Target, the anti-sigma factor antagonist from Streptomyces (the sequence may be one domain of it): MGIQETNTPSGQRRNHPVPGKLLVPGRHARSYLLRGVTVVELHGIIDLSSIPEIQAHTDAATIRSGVRVVVDLRPVEFLDCSTLGLLCRTQRRALERDGRLAVVCVRPWHLRILKAAGLLTLFEPVATLEDALEDGQ
Starting binder, an antibody Fv with heavy chain H: and light chain L:, each numbered sequentially: VH: QVQLQQPGAELVKPGASVKLSCKASGYSITSRTLNWVKQRPGQGLEWIGNINPYTGDINYNEKFKRKATLTVDTSSSTAYMQLSSLTSDDSAVYYCVRMVSDFHPRVYWGQGTLVTVSA VL: DIVMTQAAPSVSVTPGESVSISCRSSKSLLDLVGFTLLYWFLQRPGQSPQLLIYRVSRRYSGVPDRFSGSGSGTAFTLRISRVEAEDVGVYYCLQEFDSLLTFGAGTKLELK

What does the binder face? The target's site mixes greasy and charged ground. One helix offers C88, Q91, R92 and L95, with D98, G99 and R100 just beyond it. L111 and K115 lie on another helix, next to the loop from L119 to A127. A further helix brings the acids D131, E134 and D135.

How does the starting binder sit there? H:S28, H:S31, H:R32 and H:T33 in CDR-H1 face E124, D131 and E134. In CDR-H2, H:Y54 lies on P125, V126 and A127 and hydrogen-bonds to the backbone of C105, while H:D57 pairs with K115. H:F103 in CDR-H3 touches Q91. On the light chain, L:V33 and L:F35 cover C88, R92, L95 and L122, L:R58 pairs with D98, and L:S99 hydrogen-bonds to T121.

The structures are models of binder and target together, and every binding outcome is a prediction drawn from them, not a measurement.

## Mutant 1: H:27 and L:99

If Y to D at position 27 of H: and S to V at position 99 of L: were adopted, would they be worth keeping for binding purposes?

Result: No, predicted binding declines sharply with the pair, and the parent stays as it is. In the parent, H:Y27 (CDR-H1) only grazes E134, while L:S99 (CDR-L3) hydrogen-bonds to T121. The mutant's pose is too uncertain to read new contacts from. A likely reason is polarity: valine's side chain cannot hydrogen-bond to T121, and an aspartate near E134 adds like charge. The two effects are not separated.

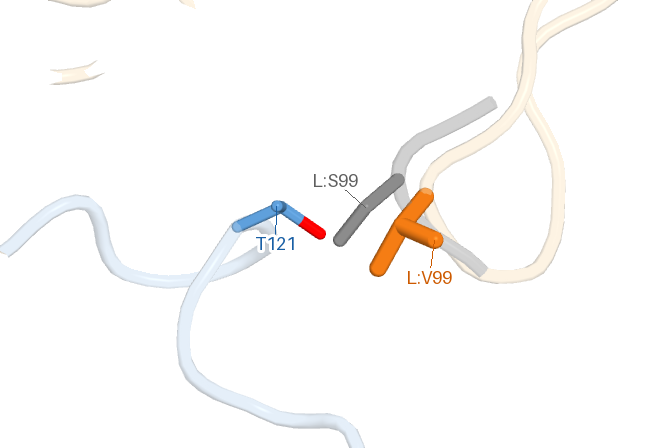
Close-up of S to V at position 99 of L:, old side chain gray, new one orange, with target residue T121 in blue. These views use one predicted model apiece and draw its polar contacts as dashes; the text counts only contacts that most of the models share.

## Mutant 2: L:32 and L:55

Does the variant with L to M at position 32 and R to Y at position 55, both on L:, enhance binding of the binder to the target?

Result: No, it is predicted to reduce binding, so the parent is kept. L:L32 (CDR-L1) makes only slight contact with A117 and G118; L:R55 (CDR-L2) lies against L95. The model gives no trustworthy arrangement for the mutant. The old contacts are modest and do not explain the drop, nor show which replacement matters more.

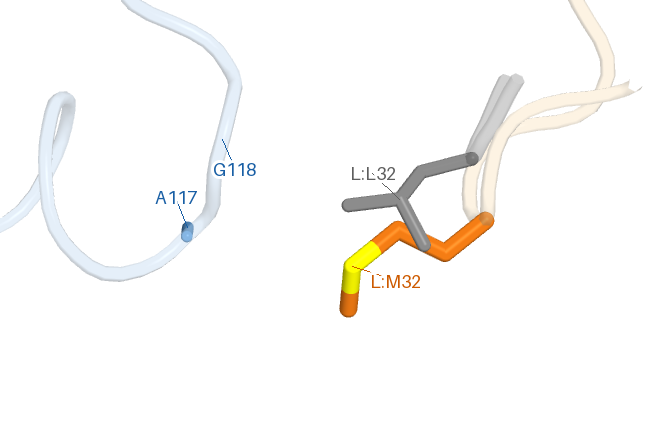
Close-up of L to M at position 32 of L:, with target residues A117 and G118.

## Mutant 3: H:26 and H:32

So if I introduce G to F at position 26 and R to F at position 32, both on H:, does binding go down?

Result: Yes, it is predicted to drop a long way, and the parent is unchanged. Both positions are in CDR-H1. H:G26 sits at the edge of E134 and Q137, and H:R32 rests against E124. The new pose is unreliable, so the phenylalanines' contacts stay unknown. Charge offers a plausible reason: phenylalanine gives up arginine's positive charge in an acidic neighborhood. The bulk added at position 26 may contribute too.

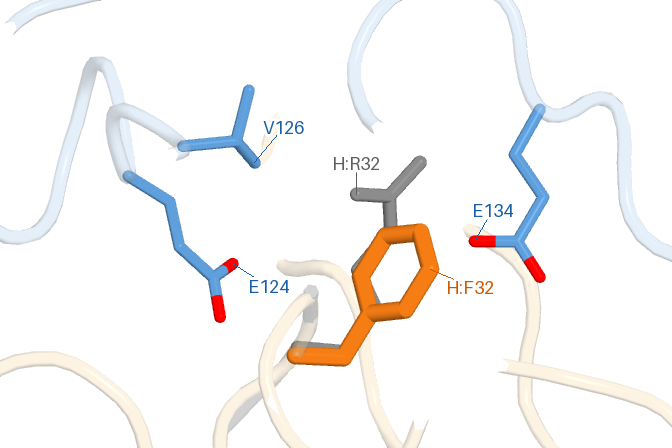
Close-up of R to F at position 32 of H:, the variant laid onto the earlier design's pose, with target residues E124, V126 and E134.

## Mutant 4: H:102 and L:58

What consequence do D to N at position 102 of H: and R to K at position 58 of L: have for the binding of the binder to the target?

Result: Binding is predicted to become stronger, and the mutant, with both replacements, is the new parent. H:D102 (CDR-H3) merely brushes R100, whereas H:N102 hydrogen-bonds to the backbone of T121 and L122. L:K58 (CDR-L2) keeps the salt bridge to D98 that L:R58 makes. The new hydrogen bonds probably help, though the replacements are not tested apart.

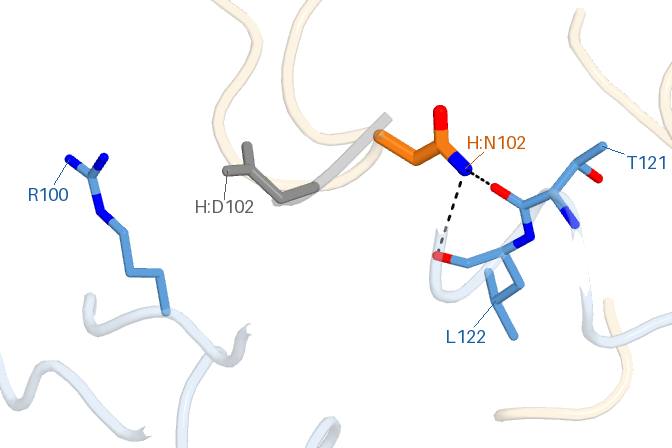
Close-up of D to N at position 102 of H:, with target residues R100, T121 and L122.

## Mutant 5: H:98 and L:99

How would binding to the target shift if the binder took on R to S at position 98 of H: and S to L at position 99 of L:?

Result: It would probably weaken greatly, and the parent stands. H:R98 (CDR-H3) lies at the fringe of E134; L:S99 both hydrogen-bonds to T121 and rests against it. No dependable pose emerges for the mutant. The likely cost is polar: serine lacks arginine's charge, and leucine cannot make the hydrogen bond. Which loss weighs more is open.

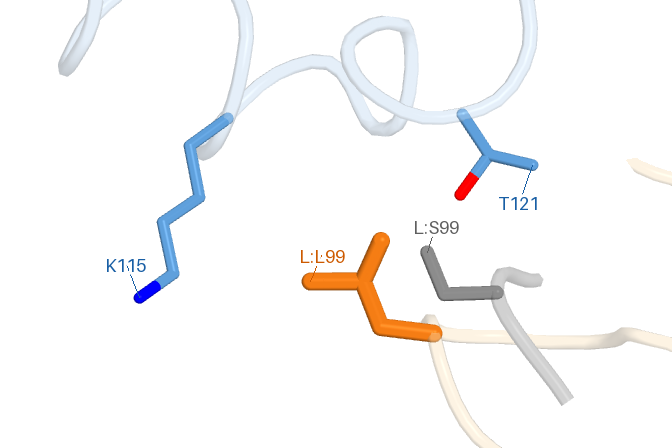
Close-up of S to L at position 99 of L:, with target residues K115 and T121.

## Mutant 6: H:28 and H:54

If S to T at position 28 and Y to K at position 54, both on H:, were adopted, would they be worth keeping for binding purposes?

Result: No, binding is predicted to decline badly, and the parent carries on. H:S28 (CDR-H1) has only a light touch on D131. H:Y54 (CDR-H2) does much more, covering P125, V126 and A127 and hydrogen-bonding to the backbone of C105. The mutant's contacts cannot be read with confidence. Lysine probably suits this mostly nonpolar patch poorly, since it replaces an aromatic ring with a charged chain.

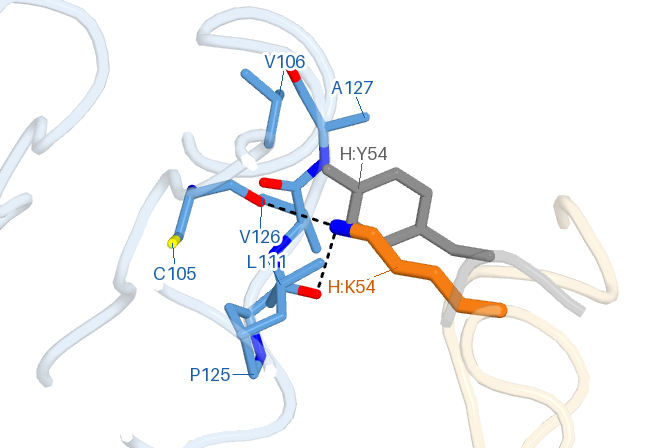
Close-up of Y to K at position 54 of H:, with target residues C105, V106, L111, P125, V126 and A127.

## Mutant 7: H:98 and L:35

Does the variant with R to N at position 98 of H: and F to Y at position 35 of L: enhance binding of the binder to the target?

Result: No, it is predicted to reduce binding severely, so the parent remains. H:R98 lies near E134, and L:F35 (CDR-L1) covers R92 and L95. Again the modelled pose is not firm enough to show what replaces these contacts. Asparagine, like the serine tried earlier at position 98, lacks arginine's positive charge, which may be part of the cause. This mutant alone cannot clear or blame the tyrosine.

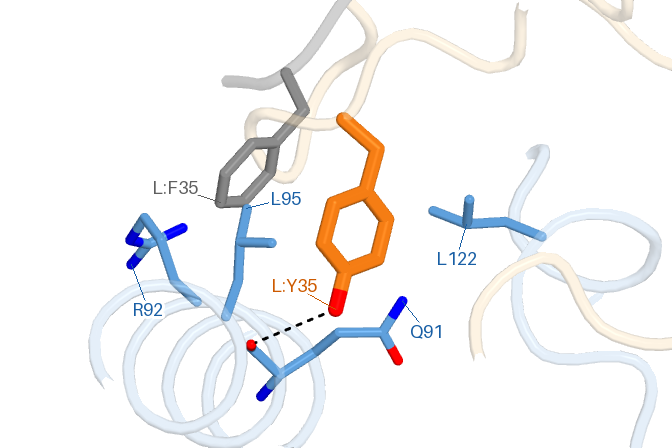
Close-up of F to Y at position 35 of L:, with target residues Q91, R92, L95 and L122.

## Mutant 8: H:31 and L:35

So if I introduce S to I at position 31 of H: and F to Y at position 35 of L:, does binding go down?

Result: No, it is predicted to hold about steady, and the parent is retained. H:I31 (CDR-H1) still lies against D131, as H:S31 does. L:Y35 keeps its cover of R92 and L95 and adds a hydrogen bond to the backbone of R92. Tyrosine stays aromatic, which probably explains why the surface is kept. Its presence here without a loss also hints that the asparagine at H: position 98 did more of the harm in the previous mutant.

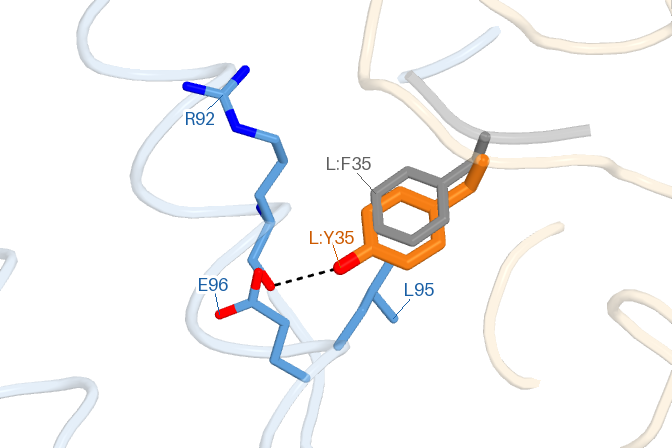
Close-up of F to Y at position 35 of L:, with target residues R92, L95 and E96.

## Mutant 9: H:32 and L:99

What consequence do R to N at position 32 of H: and S to Y at position 99 of L: have for the binding of the binder to the target?

Result: Binding is predicted to become far weaker, and the parent holds. H:R32 sits close to E124, V126, D131 and E134; L:S99 hydrogen-bonds to T121 and rests on it. The model does not commit to a pose for the mutant. Losing a positive charge among three acids is a reasonable suspect, while tyrosine is much larger than the serine it replaces. The pair leaves their shares unresolved.

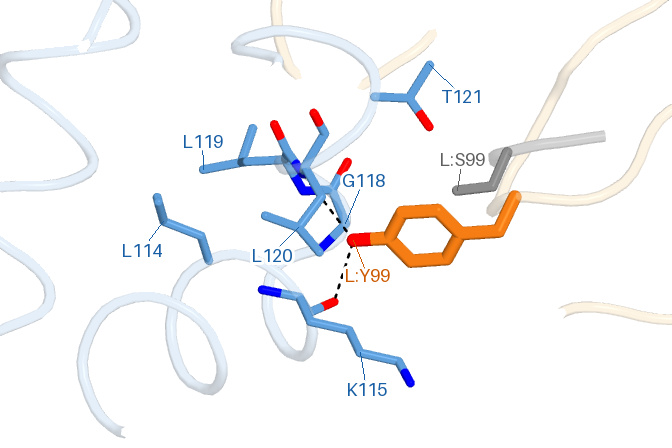
Close-up of S to Y at position 99 of L:, with target residues L114, K115, G118, L119, L120 and T121.

## Mutant 10: H:33 and H:108

How would binding to the target shift if the binder took on T to N at position 33 and Y to S at position 108, both on H:?

Result: It would likely weaken, and the parent is kept. H:T33 (CDR-H1) bonds to E124 through both its backbone and its side chain; H:N33 keeps only the backbone hydrogen bond. Position 108 (CDR-H3) has no steady target contact before or after. Elsewhere, H:T55 leaves L120 and H:N102 loses its hydrogen bond to the backbone of T121, though H:F103 gains L101. The lost hydrogen bonds fit the prediction, but an indirect effect of the serine is not excluded.

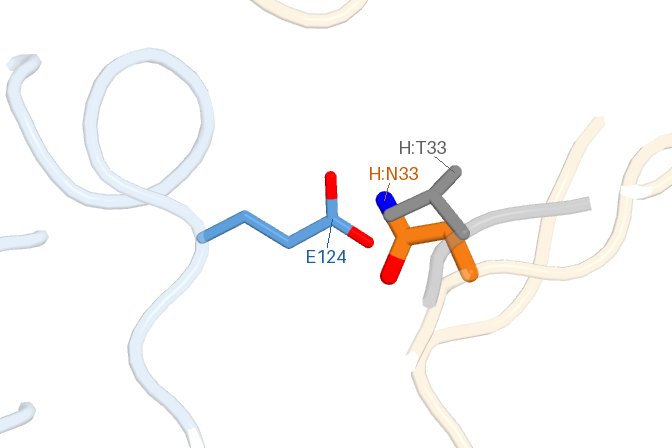
Close-up of T to N at position 33 of H:, with target residue E124.

## Mutant 11: H:103 and L:35

If F to L at position 103 of H: and F to V at position 35 of L: were adopted, would they be worth keeping for binding purposes?

Result: Not especially; predicted binding barely changes, and the parent stays. H:L103 (CDR-H3) covers the same Q91, L95 and L122 as H:F103. L:V35 reaches less than L:F35, dropping R92 and only skimming L95. Both new side chains remain nonpolar, which may be why the pair is tolerated.

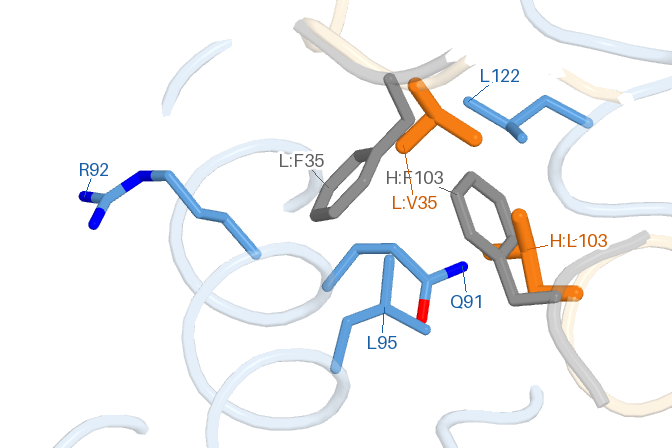
Close-up of F to L at position 103 of H: and F to V at position 35 of L:, with target residues Q91, R92, L95 and L122.

## Mutant 12: H:52 and L:31

Does the variant with N to D at position 52 of H: and D to G at position 31 of L: enhance binding of the binder to the target?

Result: No, it is predicted to reduce binding, and the parent is unchanged. H:N52 (CDR-H2) grazes E124 and L:D31 (CDR-L1) grazes L122; their replacements make no steady contact. Meanwhile H:F103 moves from Q91 and L95 to L101 and A102, and H:N102 trades its hydrogen bond to the backbone of T121 for contact with Q91. An aspartate near E124 would be expected to repel it, but glycine's part is unknown.

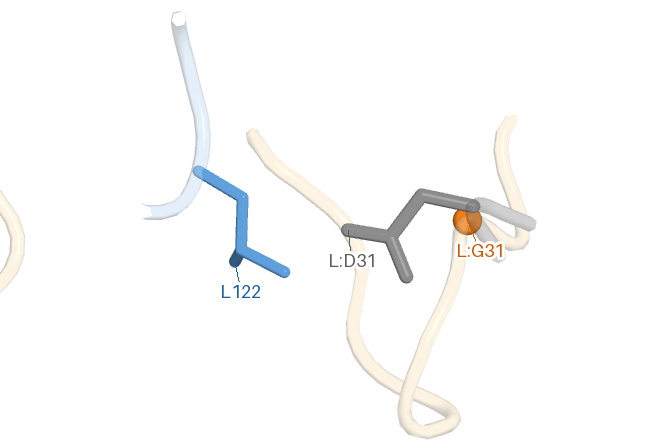
Close-up of D to G at position 31 of L:, with target residue L122.

## Mutant 13: H:55 and H:104

So if I introduce T to F at position 55 and H to N at position 104, both on H:, does binding go down?

Result: No, it is predicted to go up, and both replacements enter the new parent. H:F55 (CDR-H2) keeps L120 and adds E124. H:H104 (CDR-H3) hydrogen-bonds to the backbone of G99, while H:N104 lies against D135 instead. The whole pose shifts: H:Y27 reaches E134 and H:N102 bonds to Q91 rather than the backbone of T121, as H:F103 swaps Q91 and L95 for L101. Phenylalanine's larger nonpolar surface on L120 probably helps, but the shift blurs the credit.

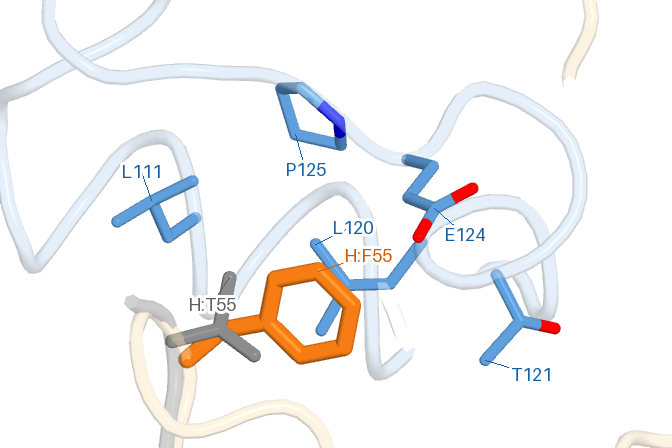
Close-up of T to F at position 55 of H:, with target residues L111, L120, T121, E124 and P125.

## Mutant 14: L:33 and L:96

What consequence do V to N at position 33 and E to Y at position 96, both on L:, have for the binding of the binder to the target?

Result: Binding is predicted to become stronger, and the mutant becomes the parent with both replacements. L:N33 (CDR-L1) stays on C88, leaves Q91 and gains a backbone hydrogen bond to R92. L:E96 (CDR-L3) has no steady contact, but L:Y96 covers T121 and L122 and hydrogen-bonds to the backbone of L122. The pose shifts again, returning H:F103 to Q91 and L95 and H:N102 to the backbone of T121, at the cost of some CDR-H1 contacts. Tyrosine's aromatic, polar side chain likely contributes, though the pair is not split.

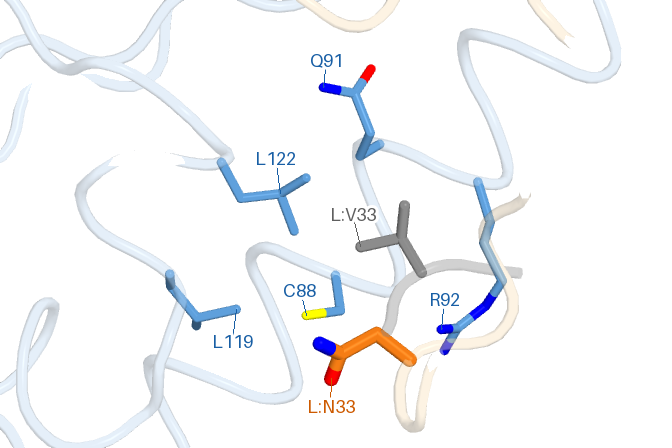
Close-up of V to N at position 33 of L:, with target residues C88, Q91, R92, L119 and L122.

## Mutant 15: H:101 and L:32

How would binding to the target shift if the binder took on S to L at position 101 of H: and L to I at position 32 of L:?

Result: It would likely weaken greatly, and the parent remains. Position 101 (CDR-H3) skirts E124 with either residue, and position 32 (CDR-L1) has no steady contact with either. The changes lie elsewhere: H:R32 exchanges the backbone of D131 for that of E124, H:T33 loses its hydrogen bond to E124, and H:F55 moves from E124 to L111. These mixed shifts do not fully explain so large a drop.

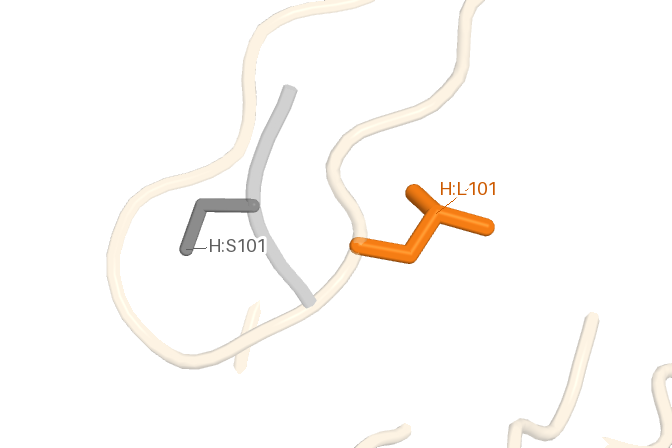
Close-up of S to L at position 101 of H:, the old binder laid onto the new pose, with no target residue close enough to be drawn.

## Mutant 16: H:101 and H:105

If S to L at position 101 and P to V at position 105, both on H:, were adopted, would they be worth keeping for binding purposes?

Result: No, binding is predicted to decline sharply, and the parent stays. H:L101 loses the faint touch on E124, and position 105 (CDR-H3) has no steady contact either way. H:R32 gives up its salt bridge with E134 and its hydrogen bond to the backbone of D131, and L:N33 loses its backbone hydrogen bond to R92. New contacts from H:S31, H:F55 and H:N102 do not appear to compensate. The lost charge pairing is a plausible cause, but neither replacement can be singled out.

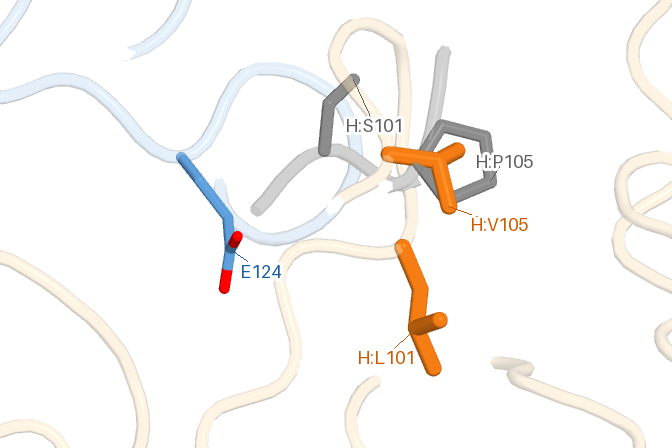
Close-up of S to L at position 101 and P to V at position 105 of H:, with target residue E124.

## Mutant 17: H:53 and L:32

Does the variant with P to A at position 53 of H: and L to I at position 32 of L: enhance binding of the binder to the target?

Result: No, it is predicted to reduce binding severely, and the parent is kept. Position 53 (CDR-H2) makes no steady contact with either residue, and L:I32 just reaches L119. Farther off, H:N102 and L:Y96 lose their hydrogen bonds to the backbones of T121 and L122, and H:F103 leaves F123. CDR-H1 gains contacts with E134, D131 and E124. The lost hydrogen bonds fit the decline, but why these replacements would cause them is unclear.

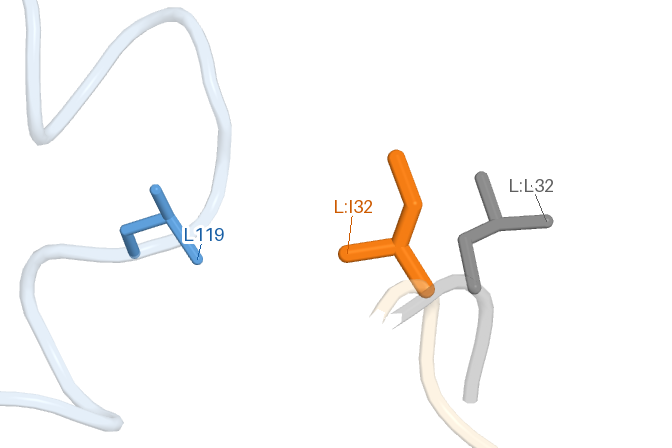
Close-up of L to I at position 32 of L:, with target residue L119.

## The final design

Which design stands at the end? It is the parent from mutant 14, predicted to bind far better than the start. It carries N102, F55 and N104 on H:, and K58, N33 and Y96 on L:.

Final binder, H: and L:: VH: QVQLQQPGAELVKPGASVKLSCKASGYSITSRTLNWVKQRPGQGLEWIGNINPYFGDINYNEKFKRKATLTVDTSSSTAYMQLSSLTSDDSAVYYCVRMVSNFNPRVYWGQGTLVTVSA VL: DIVMTQAAPSVSVTPGESVSISCRSSKSLLDLNGFTLLYWFLQRPGQSPQLLIYRVSKRYSGVPDRFSGSGSGTAFTLRISRVEAEDVGVYYCLQYFDSLLTFGAGTKLELK

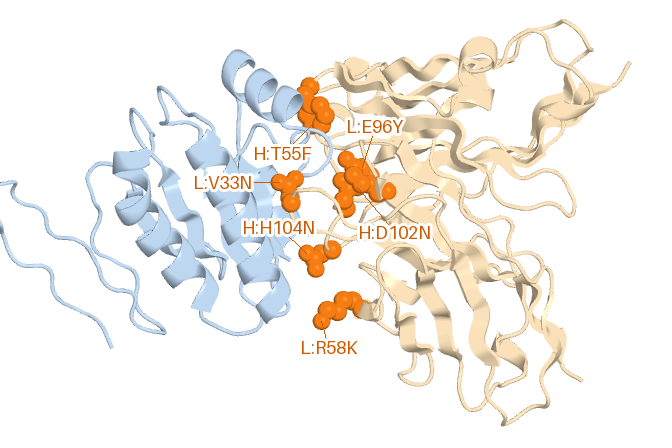
The whole final complex, target pale blue and binder pale orange, with the side chains that differ from the start as orange spheres.

## What this target wants from a binder

Which positions carry the interface, and what should each hold? Toward the acids E124, D131 and E134, the predictions favor arginine at H:32 and H:98; two uncharged replacements at each fare far worse, always with a partner change. Threonine at H:33 adds a hydrogen bond to E124. H:D57, never varied, pairs with K115, and either arginine or lysine at L:58 can pair with D98.

What suits the greasier ground? Tyrosine at H:54 fits P125, V126 and A127 better than lysine in the one pair tested. Phenylalanine at H:55 and tyrosine at L:96 both arrive in favorable pairs. H:103 and L:35 look more forgiving: leucine at the first, and tyrosine or valine at the second, can appear without a predicted loss.

Where do small polar residues belong? Asparagine at H:102 reaches the backbone of T121 and L122, and serine at L:99 bonds to T121. Valine, leucine and tyrosine at L:99 all coincide with large predicted losses, though never alone.

What is best avoided? The predictions speak against removing positive charge near the acids, and against adding negative charge there, though less surely. They also counsel care at H:101 and L:32, where replacements coincide with losses that direct contacts do not explain. Because every mutant changes two residues, these remain leanings to test one replacement at a time.